The target is a secreted protein.

Target sequence: MPRNLCLIRPCLGLTTRIECEIRPLAGENGLWTLLCAAGMAGAQPTAIKAQGPFYGPFVAEGVLEAIADCLAQQGYVVADDPPIWQLHLQAELRRINGERTRNLGDFQFHPEP

Starting nanobody, numbered sequentially along its chain: QVQLVESGGALVQPGGSLRLSCAASGFTLSSYATRWYRQAPGKEREWVAGMFRRSRITSYEDSVKGRFTISRDDARNTVYLQMNSLKPEDTAVYYCNVGDDGEYWGQGTQVTVSS

Computed backbone of the complex, before any changes:
Amino acid sequence: MPRNLCLIRPCLGLTTRIECEIRPLAGENGLWTLLCAAGMAGAQPTAIKAQGPFYGPFVAEGVLEAIADCLAQQGYVVADDPPIWQLHLQAELRRINGERTRNLGDFQFHPEP
Amino acid sequence: QVQLVESGGALVQPGGSLRLSCAASGFTLSSYATRWYRQAPGKEREWVAGMFRRSRITSYEDSVKGRFTISRDDARNTVYLQMNSLKPEDTAVYYCNVGDDGEYWGQGTQVTVSS
């Protein structure tokens, strides 16, 4: 199961929210991505970003740790409530996987025995 | 020289609690990310909980969030998994995993949740 993290920062009746997931990329190639959504709680995310590809989940985990440390310095704390943007992150993962498939198809690297 | 030893696994009734321990020797736990994994029979090993090395941020798999708590005692060089409200689906061998590349594994400790 991929690792996930939800962070919030309450401010004057408004709450900013960041949700991150570490997910494997399609193709069973040992590559992983870190997906993050940001926005206001109770709304759709206003930003979605992906980082990677990474070789293995532990590299992505180290990147997530650095992001979480930075956000903690800005006043973010771990959220108690369940993720609210999982479908948005799933859609971004599908977009990335589709783009990678088209790009690999254009530059096929299938070594012939 | 480098060793991780899990303990605390037991047979427990549904709704019960257990505390797992993972004692490290030969290195300092607080220098590395720490994690708990579990593996039920016939299933792949799955990540359960993690603690970043700066012990301020912890993270949990959705099915255990609110029920399980990872913690670390730097003086004892030990990481813990407090498991509350245990369910039959929590039955597994639990492993601690340490290292920025996940290179160190313990031997595992069996947790069985059954009437």

All structures and outcomes here are computed predictions, not measurements.

Problem: The first mutant of the nanobody changes glycine 50 to aspartate in CDR2 and asparagine 97 to aspartate in CDR3. Gly50 has no consistent target contact, and Asn97 grazes target Phe58. How does it compare with the starting design, our baseline?

Solution: It is expected to be a much weaker binder, so the baseline stays. No reliable bound arrangement emerges. Two new negative charges may be hard to accommodate at the interface, but their effects cannot be separated here.

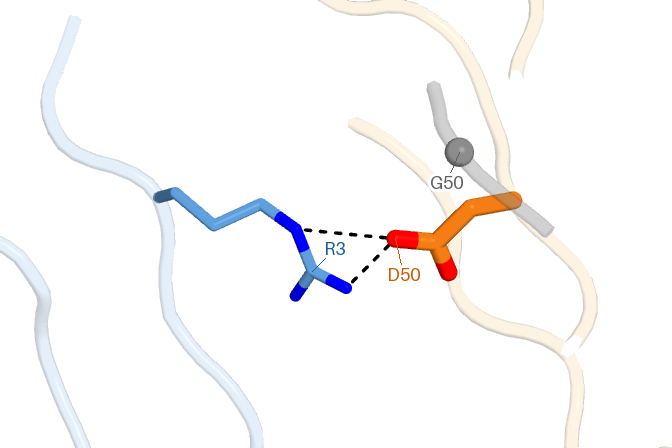
Glycine 50 to aspartate near target Arg3, with the old residue in gray, the new side chain in orange and the target in blue. Only one of the repeated predictions is pictured each time, with dashes for its possible hydrogen bonds; some don't hold up in repeat predictions, and the text doesn't count them.

Problem: In CDR2, binder Phe52 rests against target Leu5 and the helical residues Leu64, Glu65 and Ala68, while binder Ser59 hydrogen-bonds to the backbone of target Asn4. What follows from changing phenylalanine 52 to methionine and serine 59 to aspartate?

Solution: The pair is predicted to be advantageous, and both edits enter the baseline. Met52 keeps the helix contacts, loses target Leu5 and gains target Met1 and Pro2. Asp59 lies against target Pro2 and Asn4, hydrogen-bonding to the Asn4 side chain and the backbone of Arg3 and Asn4. A flexible methionine and a carboxylate that accepts backbone hydrogen bonds probably hold the target's N-terminus better, though neither edit can take sole credit.

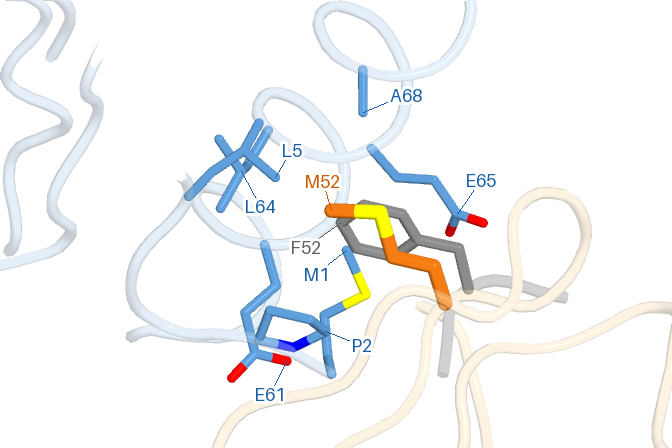
Phenylalanine 52 to methionine among target Met1, Pro2, Leu5, Leu64, Glu65 and Ala68.

Problem: Binder Ser55, in CDR2, has no lasting contact with the target. What does serine 55 to arginine do?

Solution: The edit is predicted to be severely damaging and is dropped. The mutant cannot be placed on the target with confidence, and no lost Ser55 contact explains why.

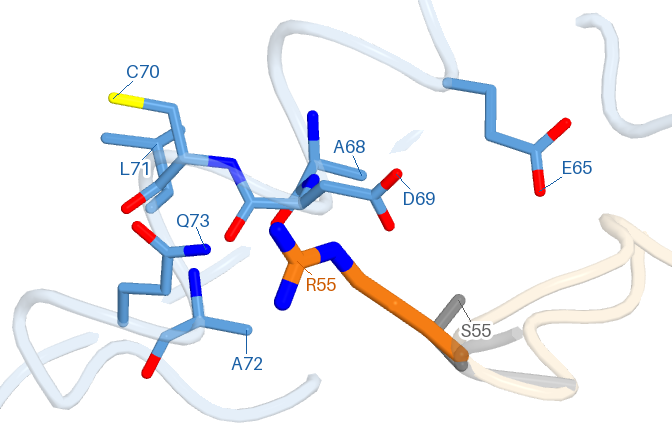
Serine 55 to arginine, overlaid on the baseline pose near target Ala68, Asp69 and Ala72.

Problem: Binder Asn97, in CDR3, only brushes target Phe58. How does asparagine 97 to serine fare?

Solution: A far weaker binder is expected, so Asn97 stays. The modelled complex becomes uncertain. So light a contact hardly accounts for this; asparagine may instead support the shape of CDR3.

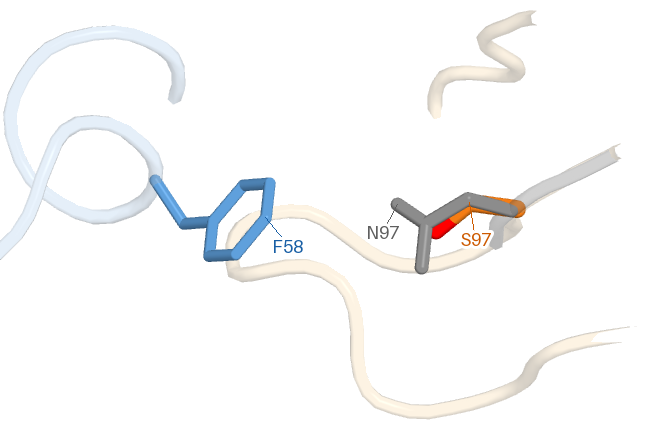
Asparagine 97 to serine, overlaid on the baseline pose beside target Phe58.

Problem: Binder Arg35, in CDR1, lies against target Met1 and Phe58 and forms a salt bridge with Glu61. Binder Met51, in CDR2, skims target Met1 and Pro2. What about arginine 35 to tyrosine with methionine 51 to tyrosine?

Solution: Together they are predicted to be highly damaging, and neither is kept. No dependable binding mode appears. Tyrosine cannot replace the salt bridge, though added bulk at position 51 could also matter.

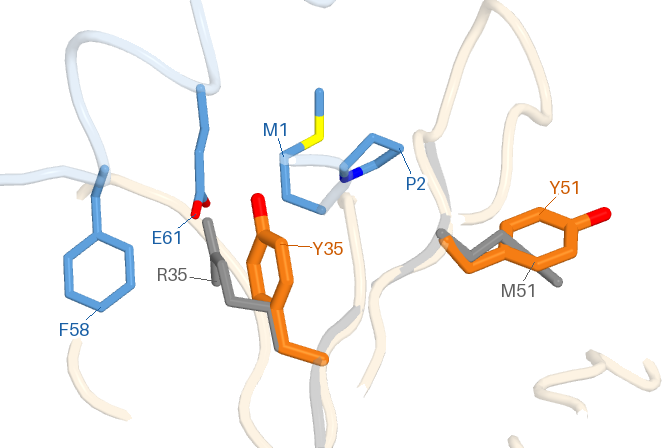
Arginine 35 to tyrosine and methionine 51 to tyrosine, overlaid on the baseline pose with target Met1, Pro2, Phe58 and Glu61.

Problem: This mutant combines arginine 35 to histidine with threonine 58 to arginine. Arg35 pairs with target Glu61, while Thr58, in CDR2, just reaches target Pro2. What is the outcome?

Solution: It is expected to be a much weaker binder and is set aside. Its position on the target is unresolved. Histidine, shorter and mostly neutral, probably pairs poorly with Glu61, but the second edit may contribute.

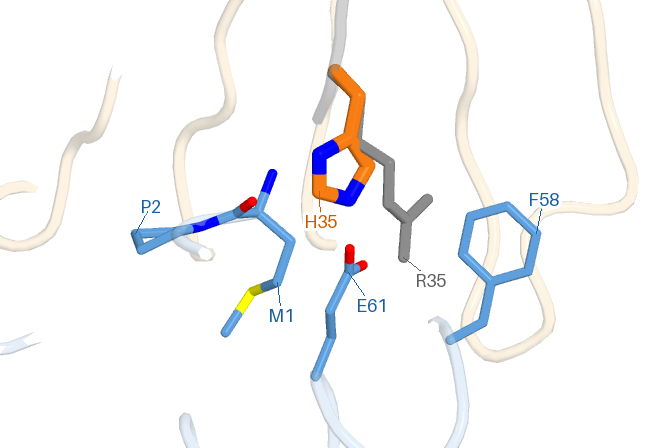
Arginine 35 to histidine, overlaid on the baseline pose near target Met1, Phe58 and Glu61.

Problem: Binder Ile57, in CDR2, nestles against target Leu5 and Val78. How does isoleucine 57 to tyrosine compare?

Solution: Ile57 stays, because the edit is predicted to be very damaging. There is no trustworthy complex to inspect, but this small aliphatic patch plausibly suits a compact hydrophobic side chain better than a large ring with a polar tip.

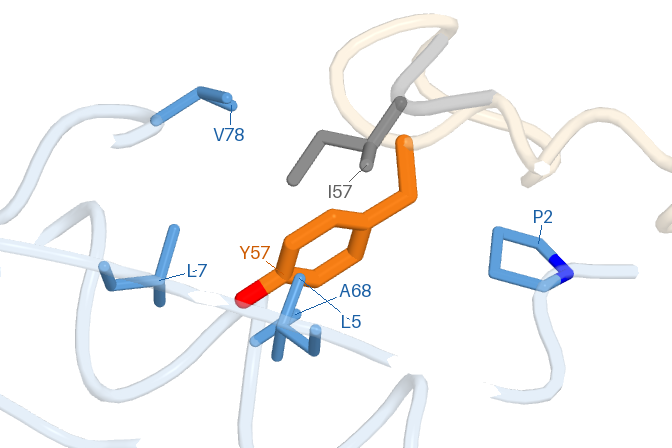
Isoleucine 57 to tyrosine, overlaid on the baseline pose near target Leu5, Leu7 and Val78.

Problem: In the current baseline, binder Gly50 lightly contacts target Met1 and Pro2. What does glycine 50 to aspartate do alone?

Solution: This mutant is expected to be a far weaker binder and is discarded. It has no convincing bound structure. A charged side chain may crowd the space that glycine leaves for the target's N-terminus.

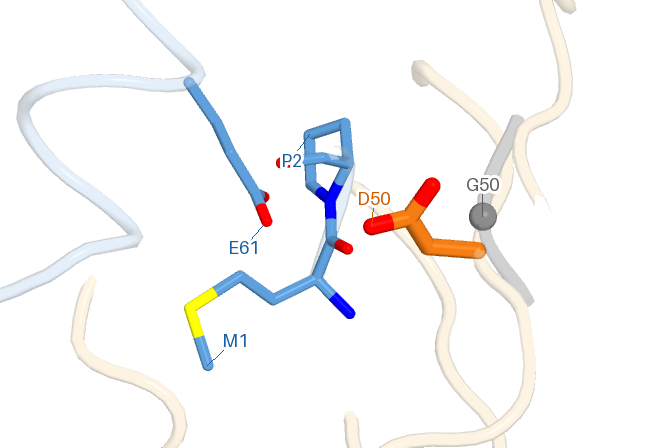
Glycine 50 to aspartate with target Met1, Pro2 and Glu61.

Problem: Binder Arg54, in CDR2, makes a backbone hydrogen bond to target Glu65 and a salt bridge with Asp69, while binder Arg35 bridges to target Glu61. What happens with arginine 35 to histidine plus arginine 54 to tyrosine?

Solution: The combination is predicted to be strongly damaging, leaving the baseline unchanged. No clear docking results. Removing two positive charges facing an acidic helix is a likely cause, although each edit's share is unknown.

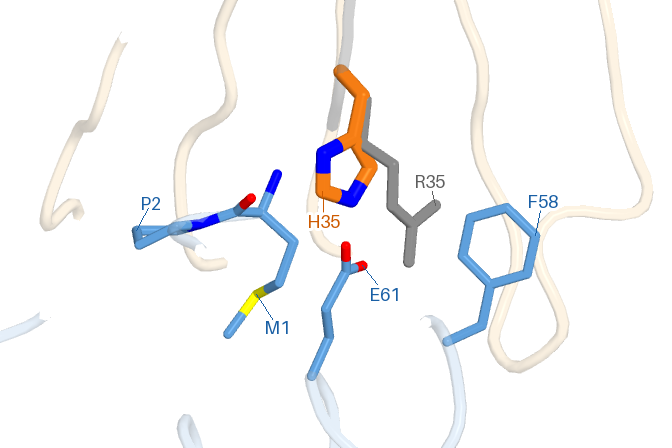
Arginine 35 to histidine, superimposed on the baseline pose with target Met1, Pro2, Phe58 and Glu61.

Problem: Binder Arg35 touches target Met1, Phe58 and Glu61. What is the effect of arginine 35 to tyrosine by itself?

Solution: A much weaker binder is expected, and Arg35 remains. The complex is poorly defined even without an edit at position 51. A ring might pack with Phe58, but apparently cannot make up for arginine's charge and reach.

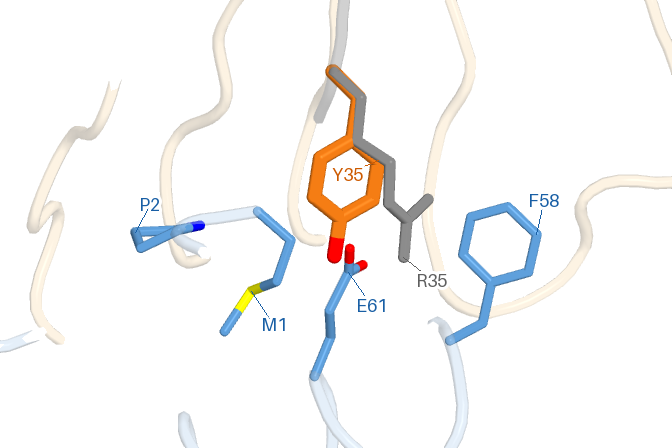
Arginine 35 to tyrosine, overlaid on the baseline pose near target Met1, Phe58 and Glu61.

Problem: Binder Lys and Arg side chains both carry positive charge. Arg53, in the binder's CDR2, engages target Glu65 through packing, a backbone hydrogen bond and a salt bridge. How does arginine 53 to lysine fare?

Solution: The mutant is expected to be a stronger binder and becomes the baseline. Lys53 keeps the packing and backbone bond but loses the salt bridge. Elsewhere, binder Trp47 now meets target Pro2, and binder Met52 meets target Leu5. The slimmer side chain may let the interface settle more snugly.

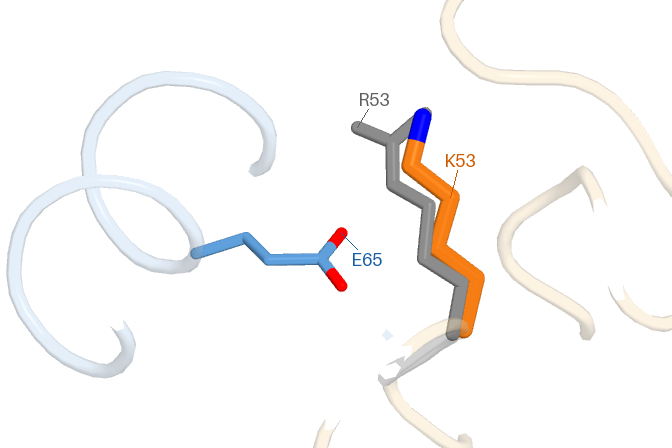
Arginine 53 to lysine beside target Glu65.

Problem: Binder Thr34, in CDR1, shares a backbone-to-backbone hydrogen bond with target Met1, and binder Arg54 bonds to target Glu65 and Asp69. What comes of threonine 34 to lysine with arginine 54 to isoleucine?

Solution: These edits are predicted to be severely damaging and are not carried forward. The binding geometry is uncertain. Lysine might distort the backbone that holds Met1, and isoleucine cannot pair with Asp69; either could be responsible.

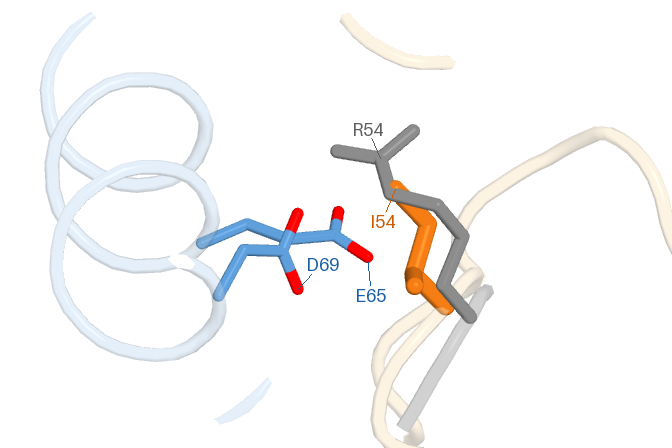
Arginine 54 to isoleucine, overlaid on the baseline pose near target Glu65 and Asp69.

Problem: Binder Ala33, in CDR1, sits against target Met1. What does alanine 33 to arginine do?

Solution: Predicted to be advantageous, this edit joins the baseline. Arg33 retains the Met1 contact, lies along target Glu61 and forms a salt bridge with target Glu65. Its length and charge probably let it exploit an acidic helix face beyond alanine's reach.

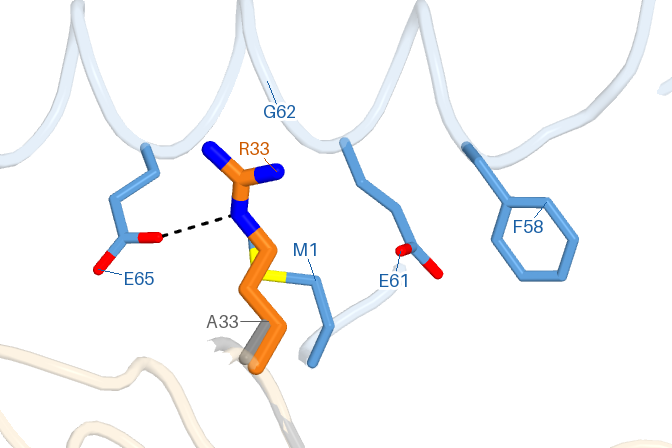
Alanine 33 to arginine with target Met1, Glu61 and Glu65.

Problem: Binder Asp101, in CDR3, makes glancing contact with target Phe58. How does aspartate 101 to serine compare?

Solution: The edit is predicted to be tolerated, with essentially no change, so the baseline keeps Asp101. Ser101 grazes Phe58 just as lightly, suggesting that neither side chain contributes much.

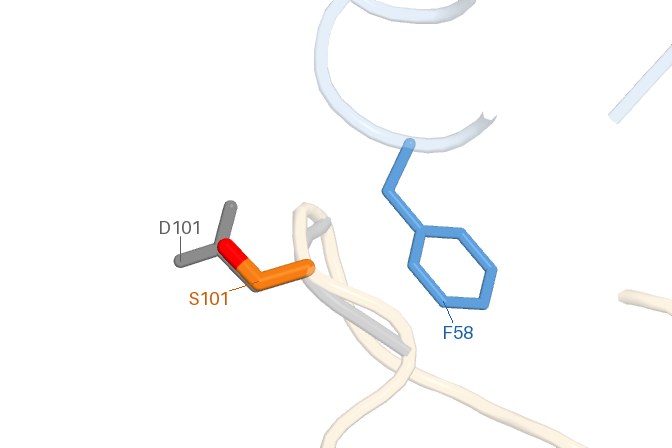
Aspartate 101 to serine beside target Phe58.

Problem: Binder Asp59 contacts target Pro2 and Asn4, with hydrogen bonds to the Asn4 side chain and the Arg3 and Asn4 backbone. What follows from aspartate 59 to asparagine?

Solution: A much weaker binder is expected, so Asp59 is retained. Asn59 keeps the hydrogen bonds to Asn4 but loses the packing and the Arg3 bond. Binder Lys53 also stops packing against target Glu65, while binder Arg33 gains a salt bridge with target Glu61. Replacing a charged acceptor oxygen with a donor amide group probably spoils the fit to the target's backbone NH groups.

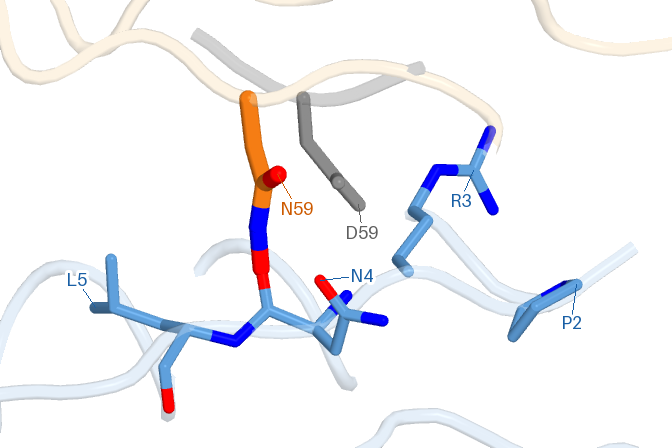
Aspartate 59 to asparagine with target Pro2, Arg3, Asn4 and Leu5.

Problem: The backbone of binder Met51 hydrogen-bonds to that of target Met1, and binder Asp59 holds target Pro2 through Asn4. What about methionine 51 to phenylalanine with aspartate 59 to serine?

Solution: The pair is predicted to be highly damaging and is dropped. No reliable complex is obtained. Serine probably cannot reproduce aspartate's hydrogen bonds, but the ring at position 51 may also interfere.

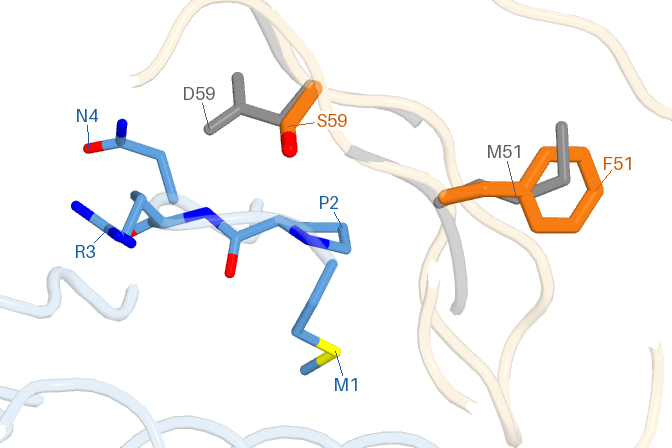
Aspartate 59 to serine and methionine 51 to phenylalanine, overlaid on the baseline pose with target Met1 through Asn4.

Problem: Binder Arg33 touches target Met1 and Glu61 and pairs with Glu65. How does arginine 33 to isoleucine fare?

Solution: The baseline stands, as this mutant is expected to be a far weaker binder. Ile33 contacts only Met1, just as alanine did. This supports the inference that arginine's value lies in reaching the glutamates.

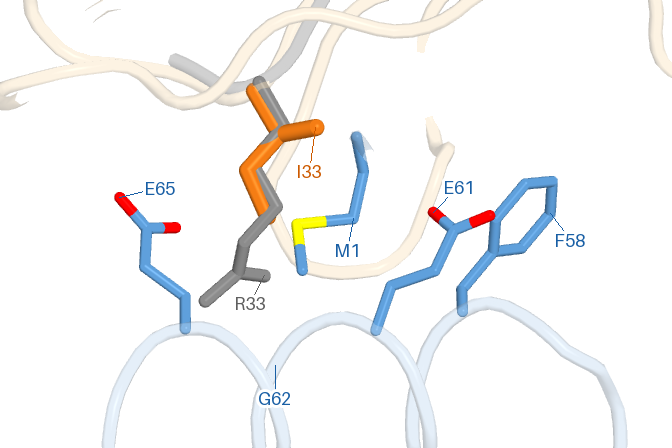
Arginine 33 to isoleucine with target Met1, Glu61 and Glu65.

Problem: Binder Arg35 lies against target Met1, Phe58 and Glu61, forming a salt bridge with the glutamate. What does arginine 35 to glycine do?

Solution: It is predicted to be very damaging and is not kept. The nanobody has no well-defined placement, probably because removing the side chain sacrifices both packing and charge pairing.

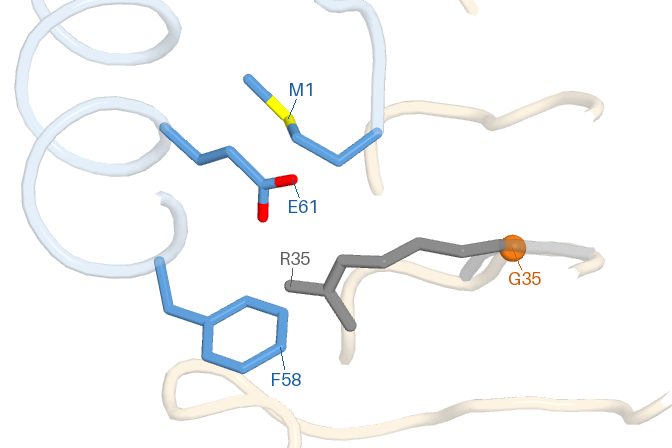
Arginine 35 to glycine, overlaid on the baseline pose near target Met1, Phe58 and Glu61.

The best design overall is: QVQLVESGGALVQPGGSLRLSCAASGFTLSSYRTRWYRQAPGKEREWVAGMMKRSRITDYEDSVKGRFTISRDDARNTVYLQMNSLKPEDTAVYYCNVGDDGEYWGQGTQVTVSS

It carries alanine 33 to arginine, phenylalanine 52 to methionine, arginine 53 to lysine and serine 59 to aspartate. It is expected to be a much stronger binder than the start, though confidence in its modelled interface is only moderate.

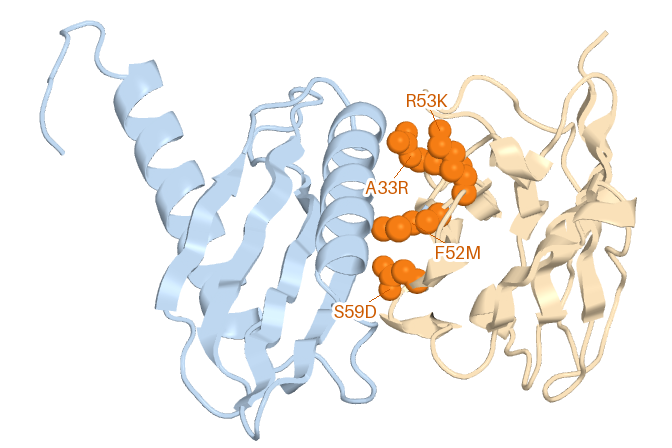
The final complex, with the target pale blue, the binder pale orange and side chains that differ from the start as orange spheres.

The predictions favor a binder that engages both the target's acidic helix and its N-terminus. At the helix, they favor long, positive side chains: binder Arg35 for target Glu61 and binder Arg33 for target Glu65, with lysine preferred to arginine at binder position 53. At the N-terminus, they favor a carboxylate at binder position 59 for the backbone of target Arg3 and Asn4. The backbones of binder Thr34 and Met51 hold target Met1, while framework Tyr37 and Trp47 add contacts with the target's first three residues. Nonpolar packing comes from flexible binder Met52, which spans the N-terminus and helix, and compact binder Ile57, against target Leu5 and Val78.

In the binder, the predictions argue against removing the charge at positions 33, 35 or 59, and against aspartate at 50, arginine at 55, tyrosine at 57 or serine at 97. Positive charge appears useful where it reaches an acidic partner, and a residue with little target contact is not necessarily free to change.